# Refining a helical minibinder against a bacterial tetratricopeptide repeat protein

The target, a bacterial tetratricopeptide repeat protein or one domain of it: MSTIEAKLKVDQYFKLGFEHQLKGDVHLAIDYYKKSLDKQPSPEAHTFLGWAYSFLGWYDEAISECHKAIQLDPEFGNAWNDIGAYLIEKGKFEEAVFYLKKAIRCKTYNTYHYAFYNLSRIWIQKGFYGRALKYLYKALAYNANYMPAINTLNHLTKKVN

The starting binder, 63 residues long: MIEELRTRLSIARKFADIFRAALRRARAEGDEEEVEIYSEALEMVERDARRYERLLEEEERRQ

Co-folded model of the target and the binder:
Amino acid sequence: MSTIEAKLKVDQYFKLGFEHQLKGDVHLAIDYYKKSLDKQPSPEAHTFLGWAYSFLGWYDEAISECHKAIQLDPEFGNAWNDIGAYLIEKGKFEEAVFYLKKAIRCKTYNTYHYAFYNLSRIWIQKGFYGRALKYLYKALAYNANYMPAINTLNHLTKKVN
Amino acid sequence: MIEELRTRLSIARKFADIFRAALRRARAEGDEEEVEIYSEALEMVERDARRYERLLEEEERRQ
């Protein structure tokens, strides 16, 4: 099989994994993401495999895959952010802050609002609403249409005021 | 460009109002840590608002 055909199969397997995950076929999505990675490692496929594991509540497995993405590309901010998000789900807030702050220093420019929003989630859980509002502002300053931040802001303004 | 800047300015102004109200409450309660947090947040947001205003003026002159 030529290198071109191998790359096409990797693209096909990743696309199939994503399509099945959107349909809720998480185990099939995992199988396809693994086939994509078996043909060619990529930070994208590792983070999406991790995302699929998170749907099953398998946060340790999800974090492990994100670390593999970071090994391939240390500037892949989505992987740093996703580790932070999964650590939030595990209640490990201090560890989550470390990874989220690494994400905002990465050169991946389309994901900073995710990391800022996730930082706001931590401060909300700790009851430090001033710090949470600061990070919500940063998320919306980066992406003014980011609905999770908008919805959280609306909830907080009813609670704070 | 102009529409995005207007949206960013509107958001900055909304947060400035929130932080001003929070700062007034923190001062009235004598909560020095909250005064510092909201003061820093307000300064950041007002700085952004002034920057967006300047950029809007520049874009309007070009249009």

The site is a largely helical surface near the end of the target sequence, where Leu133, Leu136, Tyr137, Leu140 and Leu153 form a hydrophobic patch. Two binder helices lie against it. All mutations are in the binder, and every residue numbered above 63 belongs to the target. The structures and outcomes here are all computed predictions, not measurements.

## Design 1

Methionine goes in place of Arg8, which hydrogen-bonds to the target backbone at Ala141 and Tyr142, and alanine in place of Asp48, which hydrogen-bonds to Tyr137. The modelled interface deteriorates sharply, leaving no reliable binding arrangement. Neither new side chain can make those bonds, which probably explains the loss.

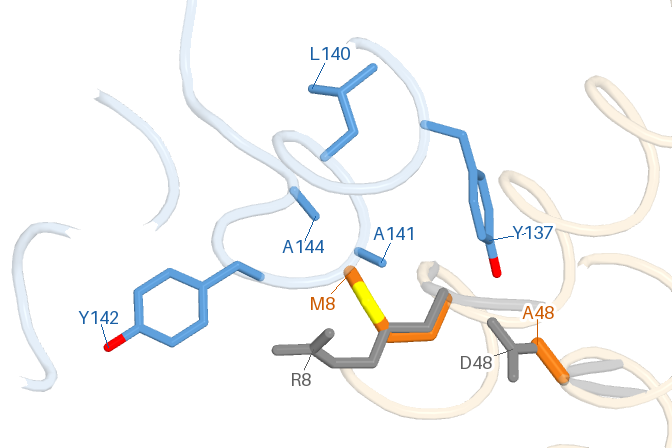
Met8 and Ala48 overlaid on the earlier pose near Tyr137, Ala141 and Tyr142, with old side chains gray, new ones orange and target residues blue. Here and below, any dashes link polar atoms that lie close in one sampled model; the text follows the consensus of the predictions, so the two can differ.

## Design 2

This design has alanine in place of Phe15, which contacts the whole hydrophobic patch, and glycine in place of Arg25, which grazes Val160. Predicted affinity decreases greatly, and the binder's position becomes uncertain. Removing the ring would leave a cavity, though glycine may also loosen the first helix.

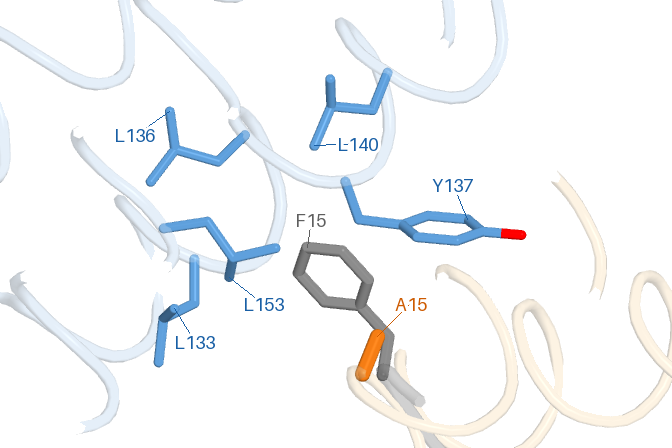
Alanine in place of Phe15, with Leu133, Leu136, Tyr137, Leu140 and Leu153.

## Design 3

Lysine goes in place of the backbone-binding Arg8, and valine in place of Ile11, which rests on Tyr137, Leu140 and Ala144. The pair is expected to reduce affinity, and no dependable pose emerges. Both side chains keep their character but get shorter, so reach may matter here.

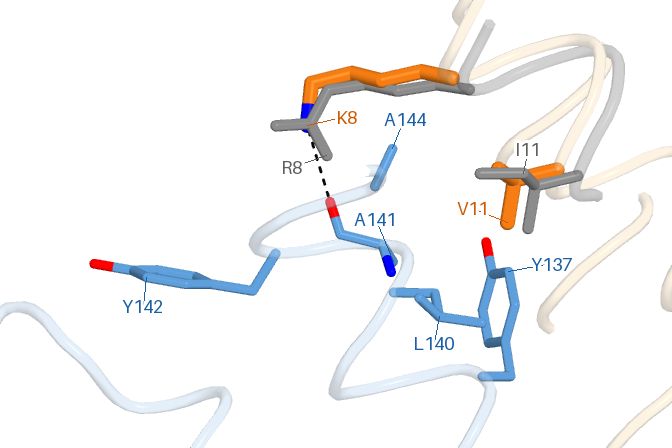
Lys8 and Val11 beside the target's Tyr137, Leu140, Ala141 and Ala144.

## Design 4

Next come serine in place of Ala12 and lysine in place of Val45, two residues that lie against Tyr137. Predicted affinity decreases steeply, with no well-defined complex. Polar or charged groups are probably costly to bury beside that ring.

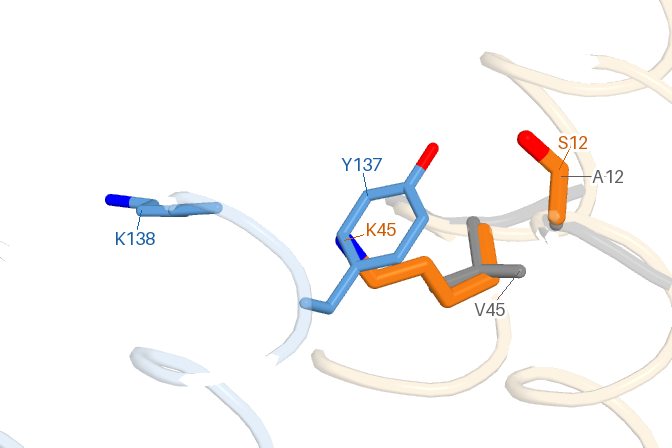
Ser12 and Lys45 superimposed on the earlier pose, near Tyr137 and Lys138.

## Design 5

Lysine in place of Arg8 returns, now with valine in place of Phe19, which leans on Leu133. The modelled interface deteriorates badly, and the binder cannot be placed reliably. Design 3 shares Lys8 and suffers less, suggesting that shrinking Phe19 costs more than trimming Ile11.

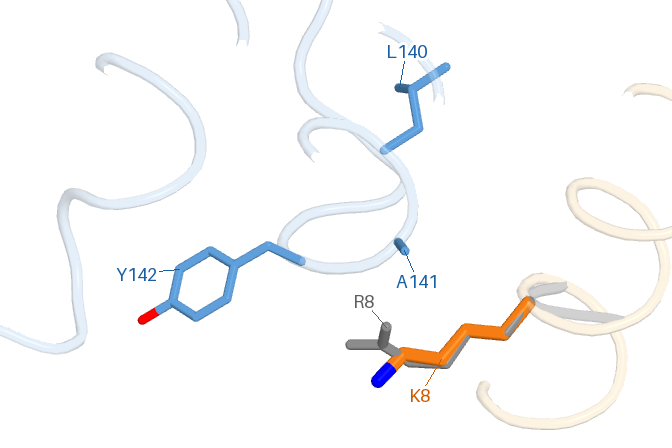
Lysine in place of Arg8, laid onto the earlier pose by Leu140, Ala141 and Tyr142.

## Design 6

Serine goes in place of Tyr38, which covers Gly130, and phenylalanine in place of Tyr52, which brushes Tyr137 and Ala141. These mutations are expected to reduce affinity greatly, and the pose is unresolved. Glycine lets a ring lie close to the target backbone, and serine probably cannot fill that space, although the lost Tyr52 hydroxyl may also count.

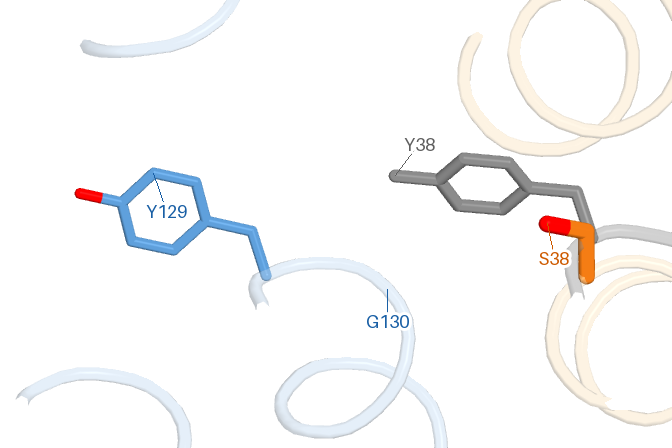
Serine in place of Tyr38, next to Tyr129 and Gly130.

## Design 7

Here we have leucine in place of Ile18, which sits against Thr157, and serine in place of Ile37, which touches Gly130. Predicted affinity increases, and this becomes the current lead. Leu18 keeps the Thr157 contact, while Ser37 has no consistent partner. The contacts do not explain the gain, though leucine's greater preference for helices could contribute.

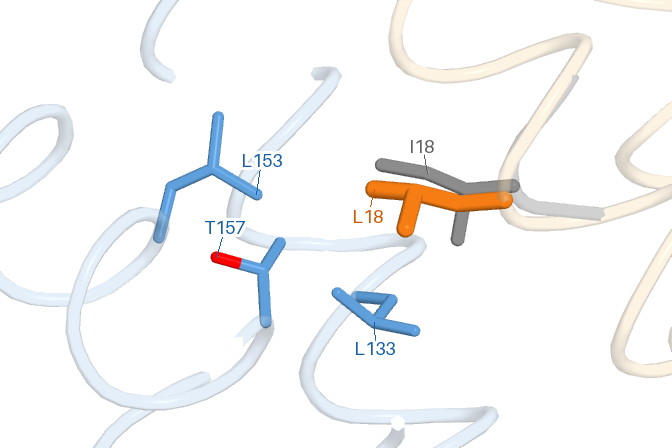
Leucine in place of Ile18, among Leu133, Leu153 and Thr157.

## Design 8

Leucine goes in place of Phe15 on the hydrophobic patch, and tyrosine in place of the new Leu18 by Thr157. Against the current lead, the modelled interface deteriorates severely and loses its defined pose. Leucine may cover the patch less fully, while tyrosine may crowd the target helix bearing Thr157.

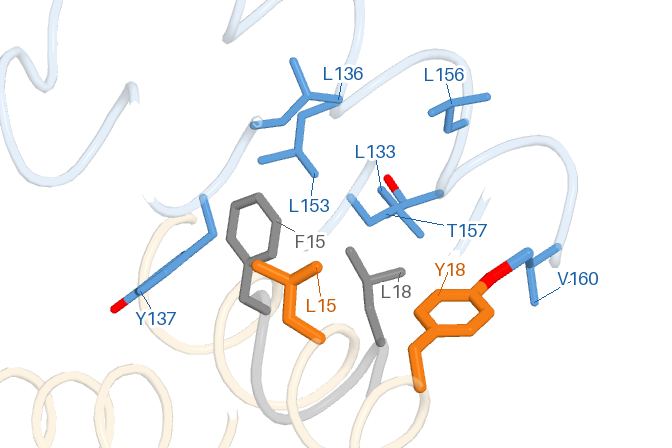
Leu15 and Tyr18 with the target's Leu133, Tyr137, Leu153, Thr157 and Val160.

## Design 9

The mutations are arginine in place of Met44, which lies on Tyr137, and histidine in place of the lightly engaged Tyr52. A large decrease in predicted affinity follows, with no trustworthy placement. Arginine would bring positive charge near the target's Lys134 and Lys138, a plausible cause that cannot be separated from the histidine's effect.

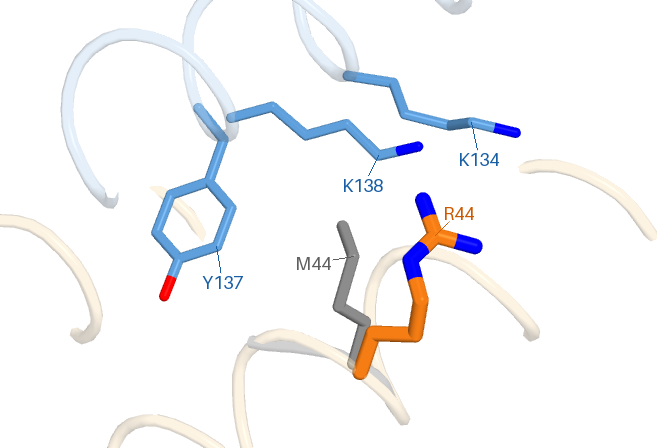
Arginine in place of Met44, overlaid on the earlier pose near Lys134, Tyr137 and Lys138.

## Design 10

Asparagine goes in place of Phe15 at the centre of the patch, and isoleucine in place of Val45 beside Tyr137. Predicted affinity is essentially unchanged, so the current lead stays. The binder adopts a different pose, with Ile45 against Tyr137 and Asn15 only skimming Tyr137, Leu153 and Thr157. The rearrangement may compensate for the missing ring, so this does not show that asparagine suits the original pose.

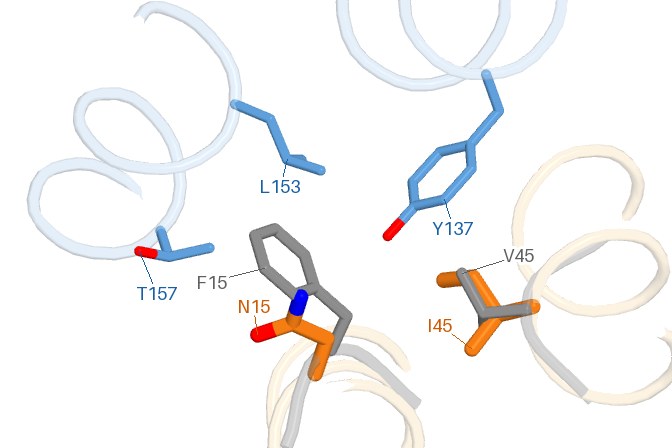
Asn15 and Ile45 near Tyr137, Leu153 and Thr157, with the old binder laid onto the new pose.

## Design 11

This design puts lysine in place of Arg25, which grazes Val160, and glycine in place of Ala41, which has no regular target contact. The modelled interface improves greatly, and both mutations join the current lead.

The new residues touch only lightly: Lys25 at Lys159, Val160 and Asn161, and Gly41 at Lys134. Elsewhere in the binder, Glu40 gains a salt bridge to Lys134, Phe19 packs against that same lysine, and Ala12 settles back onto Tyr137, while Arg8 loses its hydrogen bonds to the target backbone. Removing the methyl at position 41 may make room around Lys134, but either mutation could be responsible.

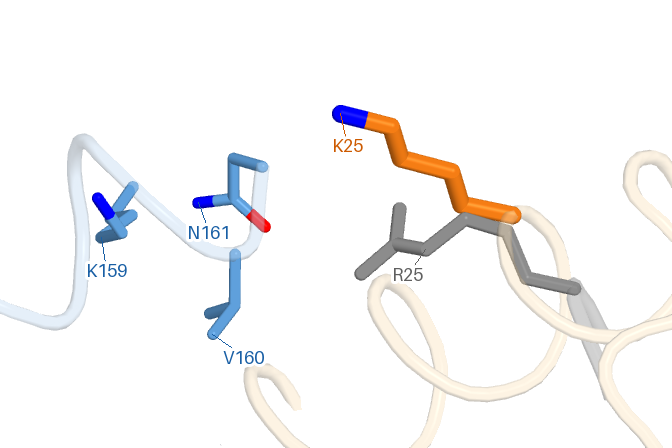
Lysine in place of Arg25, beside Lys159, Val160 and Asn161.

## Design 12

Leucine goes in place of Arg8, now just brushing Ala141, and phenylalanine in place of Asp48, still hydrogen-bonded to Tyr137. Predicted affinity decreases sharply, and no clear pose remains. With Arg8 so loosely engaged, I suspect the exchange of Tyr137's polar partner for a bulky ring, though this design does not isolate it.

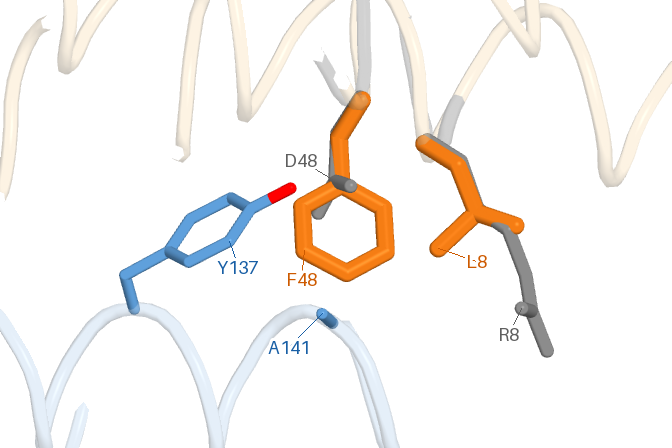
Leu8 and Phe48 superimposed on the earlier pose, with Tyr137 and Ala141.

## Design 13

Now we have arginine in place of Glu4, which lacks a steady target partner, and serine in place of Ala21, which just reaches Asn161. The pair is expected to enhance affinity, and both are carried forward. Ser21 hydrogen-bonds to Asn161, Lys25 rests on that residue and bonds to its backbone, and Arg8 recovers its bond to the Ala141 backbone. The new hydroxyl plausibly secures this edge of the site. Arg4 makes no lasting contact, but its reversed charge could still contribute.

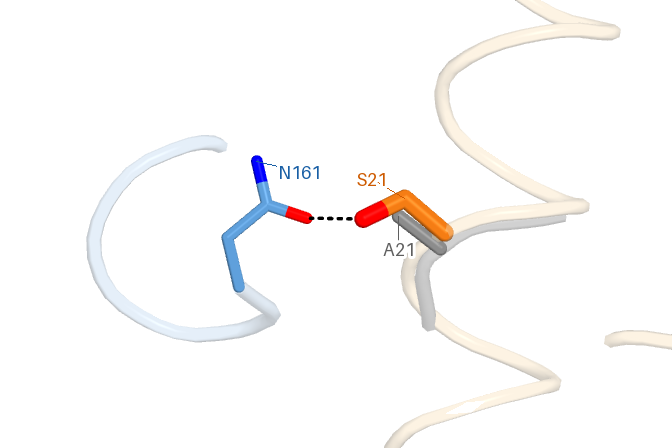
Serine in place of Ala21, with the target's Asn161.

## Design 14

Valine goes in place of Glu34, which hydrogen-bonds to the backbone of Tyr129 and Gly130, along with phenylalanine in place of Asp48, the partner of Tyr137. The modelled interface deteriorates drastically, with no convincing pose. The second helix probably suffers from losing hydrogen bonds at two separate points.

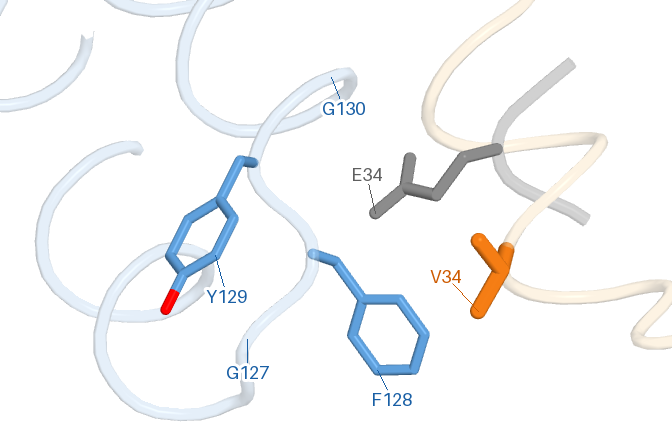
Valine in place of Glu34, by Gly127, Phe128, Tyr129 and Gly130.

## Design 15

This design carries histidine in place of Tyr38, now touching Gly130 and Val160, and leucine in place of Val45, against Tyr137. Together they are expected to reduce affinity substantially, and the binder's placement is uncertain. The smaller histidine may fail to span both target residues, and leucine may fit poorly beside Tyr137.

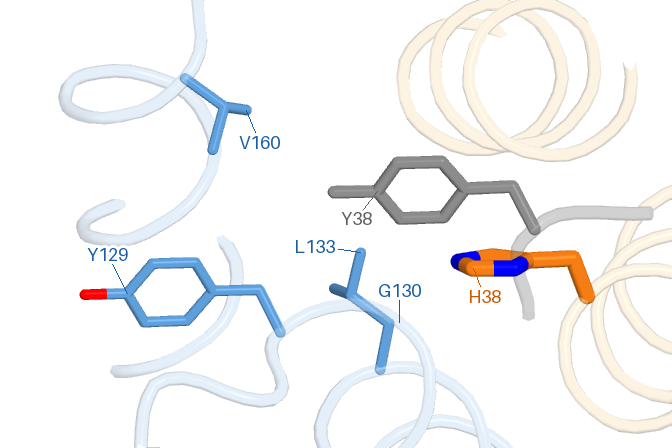
Histidine in place of Tyr38, among Tyr129, Gly130, Leu133 and Val160.

## Design 16

Threonine goes in place of Phe15 on the patch, again with leucine in place of Val45 by Tyr137. Predicted affinity decreases greatly. Unlike in design 10, no credible alternative pose appears. Threonine likely leaves the patch underfilled, although Leu45, shared with the previous design, may also be at fault.

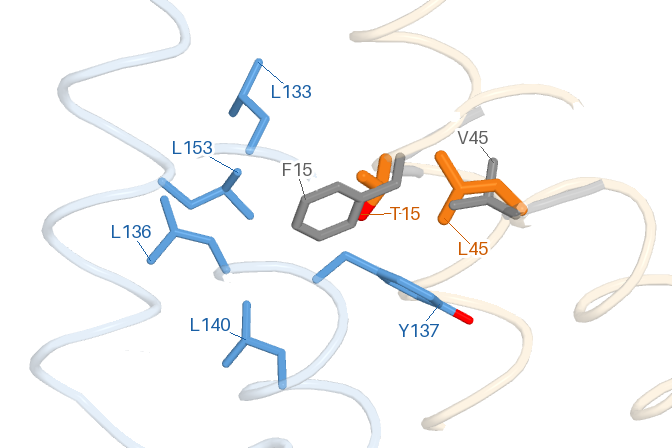
Thr15 and Leu45 with the target's Leu133, Leu136, Tyr137, Leu140 and Leu153.

## The best design and what the target wants

Design 13 is the best overall, with a modelled interface much improved over the start. It carries Arg4, Leu18, Ser21, Lys25, Ser37 and Gly41.

Its sequence: MIERLRTRLSIARKFADLFRSALRKARAEGDEEEVESYSEGLEMVERDARRYERLLEEEERRQ

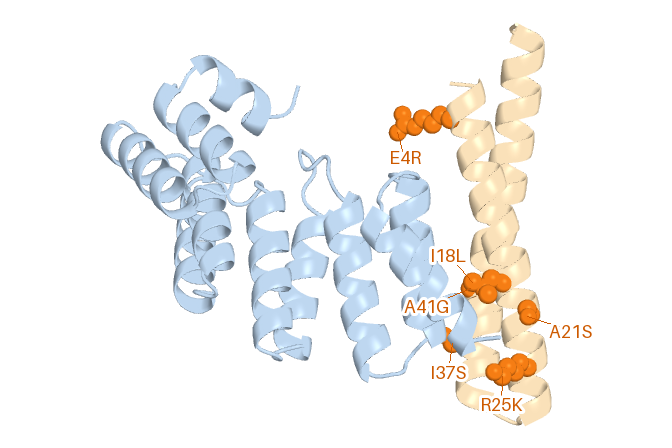
The final complex, with the target pale blue, the binder pale orange and side chains that differ from the start as orange spheres.

The predictions favor a hydrophobic centre on the binder's first helix. Phe15 spans the patch, flanked by Ile11 on Leu140, Leu18 on Leu133, Thr157 and Val160, and Phe19 on Leu133 and Lys134. The target's Tyr137 is best surrounded by nonpolar side chains at binder positions 11, 12, 15, 44 and 45, with Asp48 as its hydrogen-bond partner. Tyr38 supplies a ring over Gly130.

Around the rim, they favor polar partners: Arg8 for the Ala141 backbone, Glu34 for the backbone of Tyr129 and Gly130, Glu40 for Lys134, and Ser21 and Lys25 for Asn161. Small residues suit position 41, beside Lys134, and position 37, where serine bonds to the Arg131 backbone in the final complex.

They argue against shrinking the aromatics at 15, 19 and 38 in this pose, placing positive charge at 44 or 45, and making 8, 34 or 48 nonpolar. Because the mutations all come in pairs, each single-position preference remains an inference.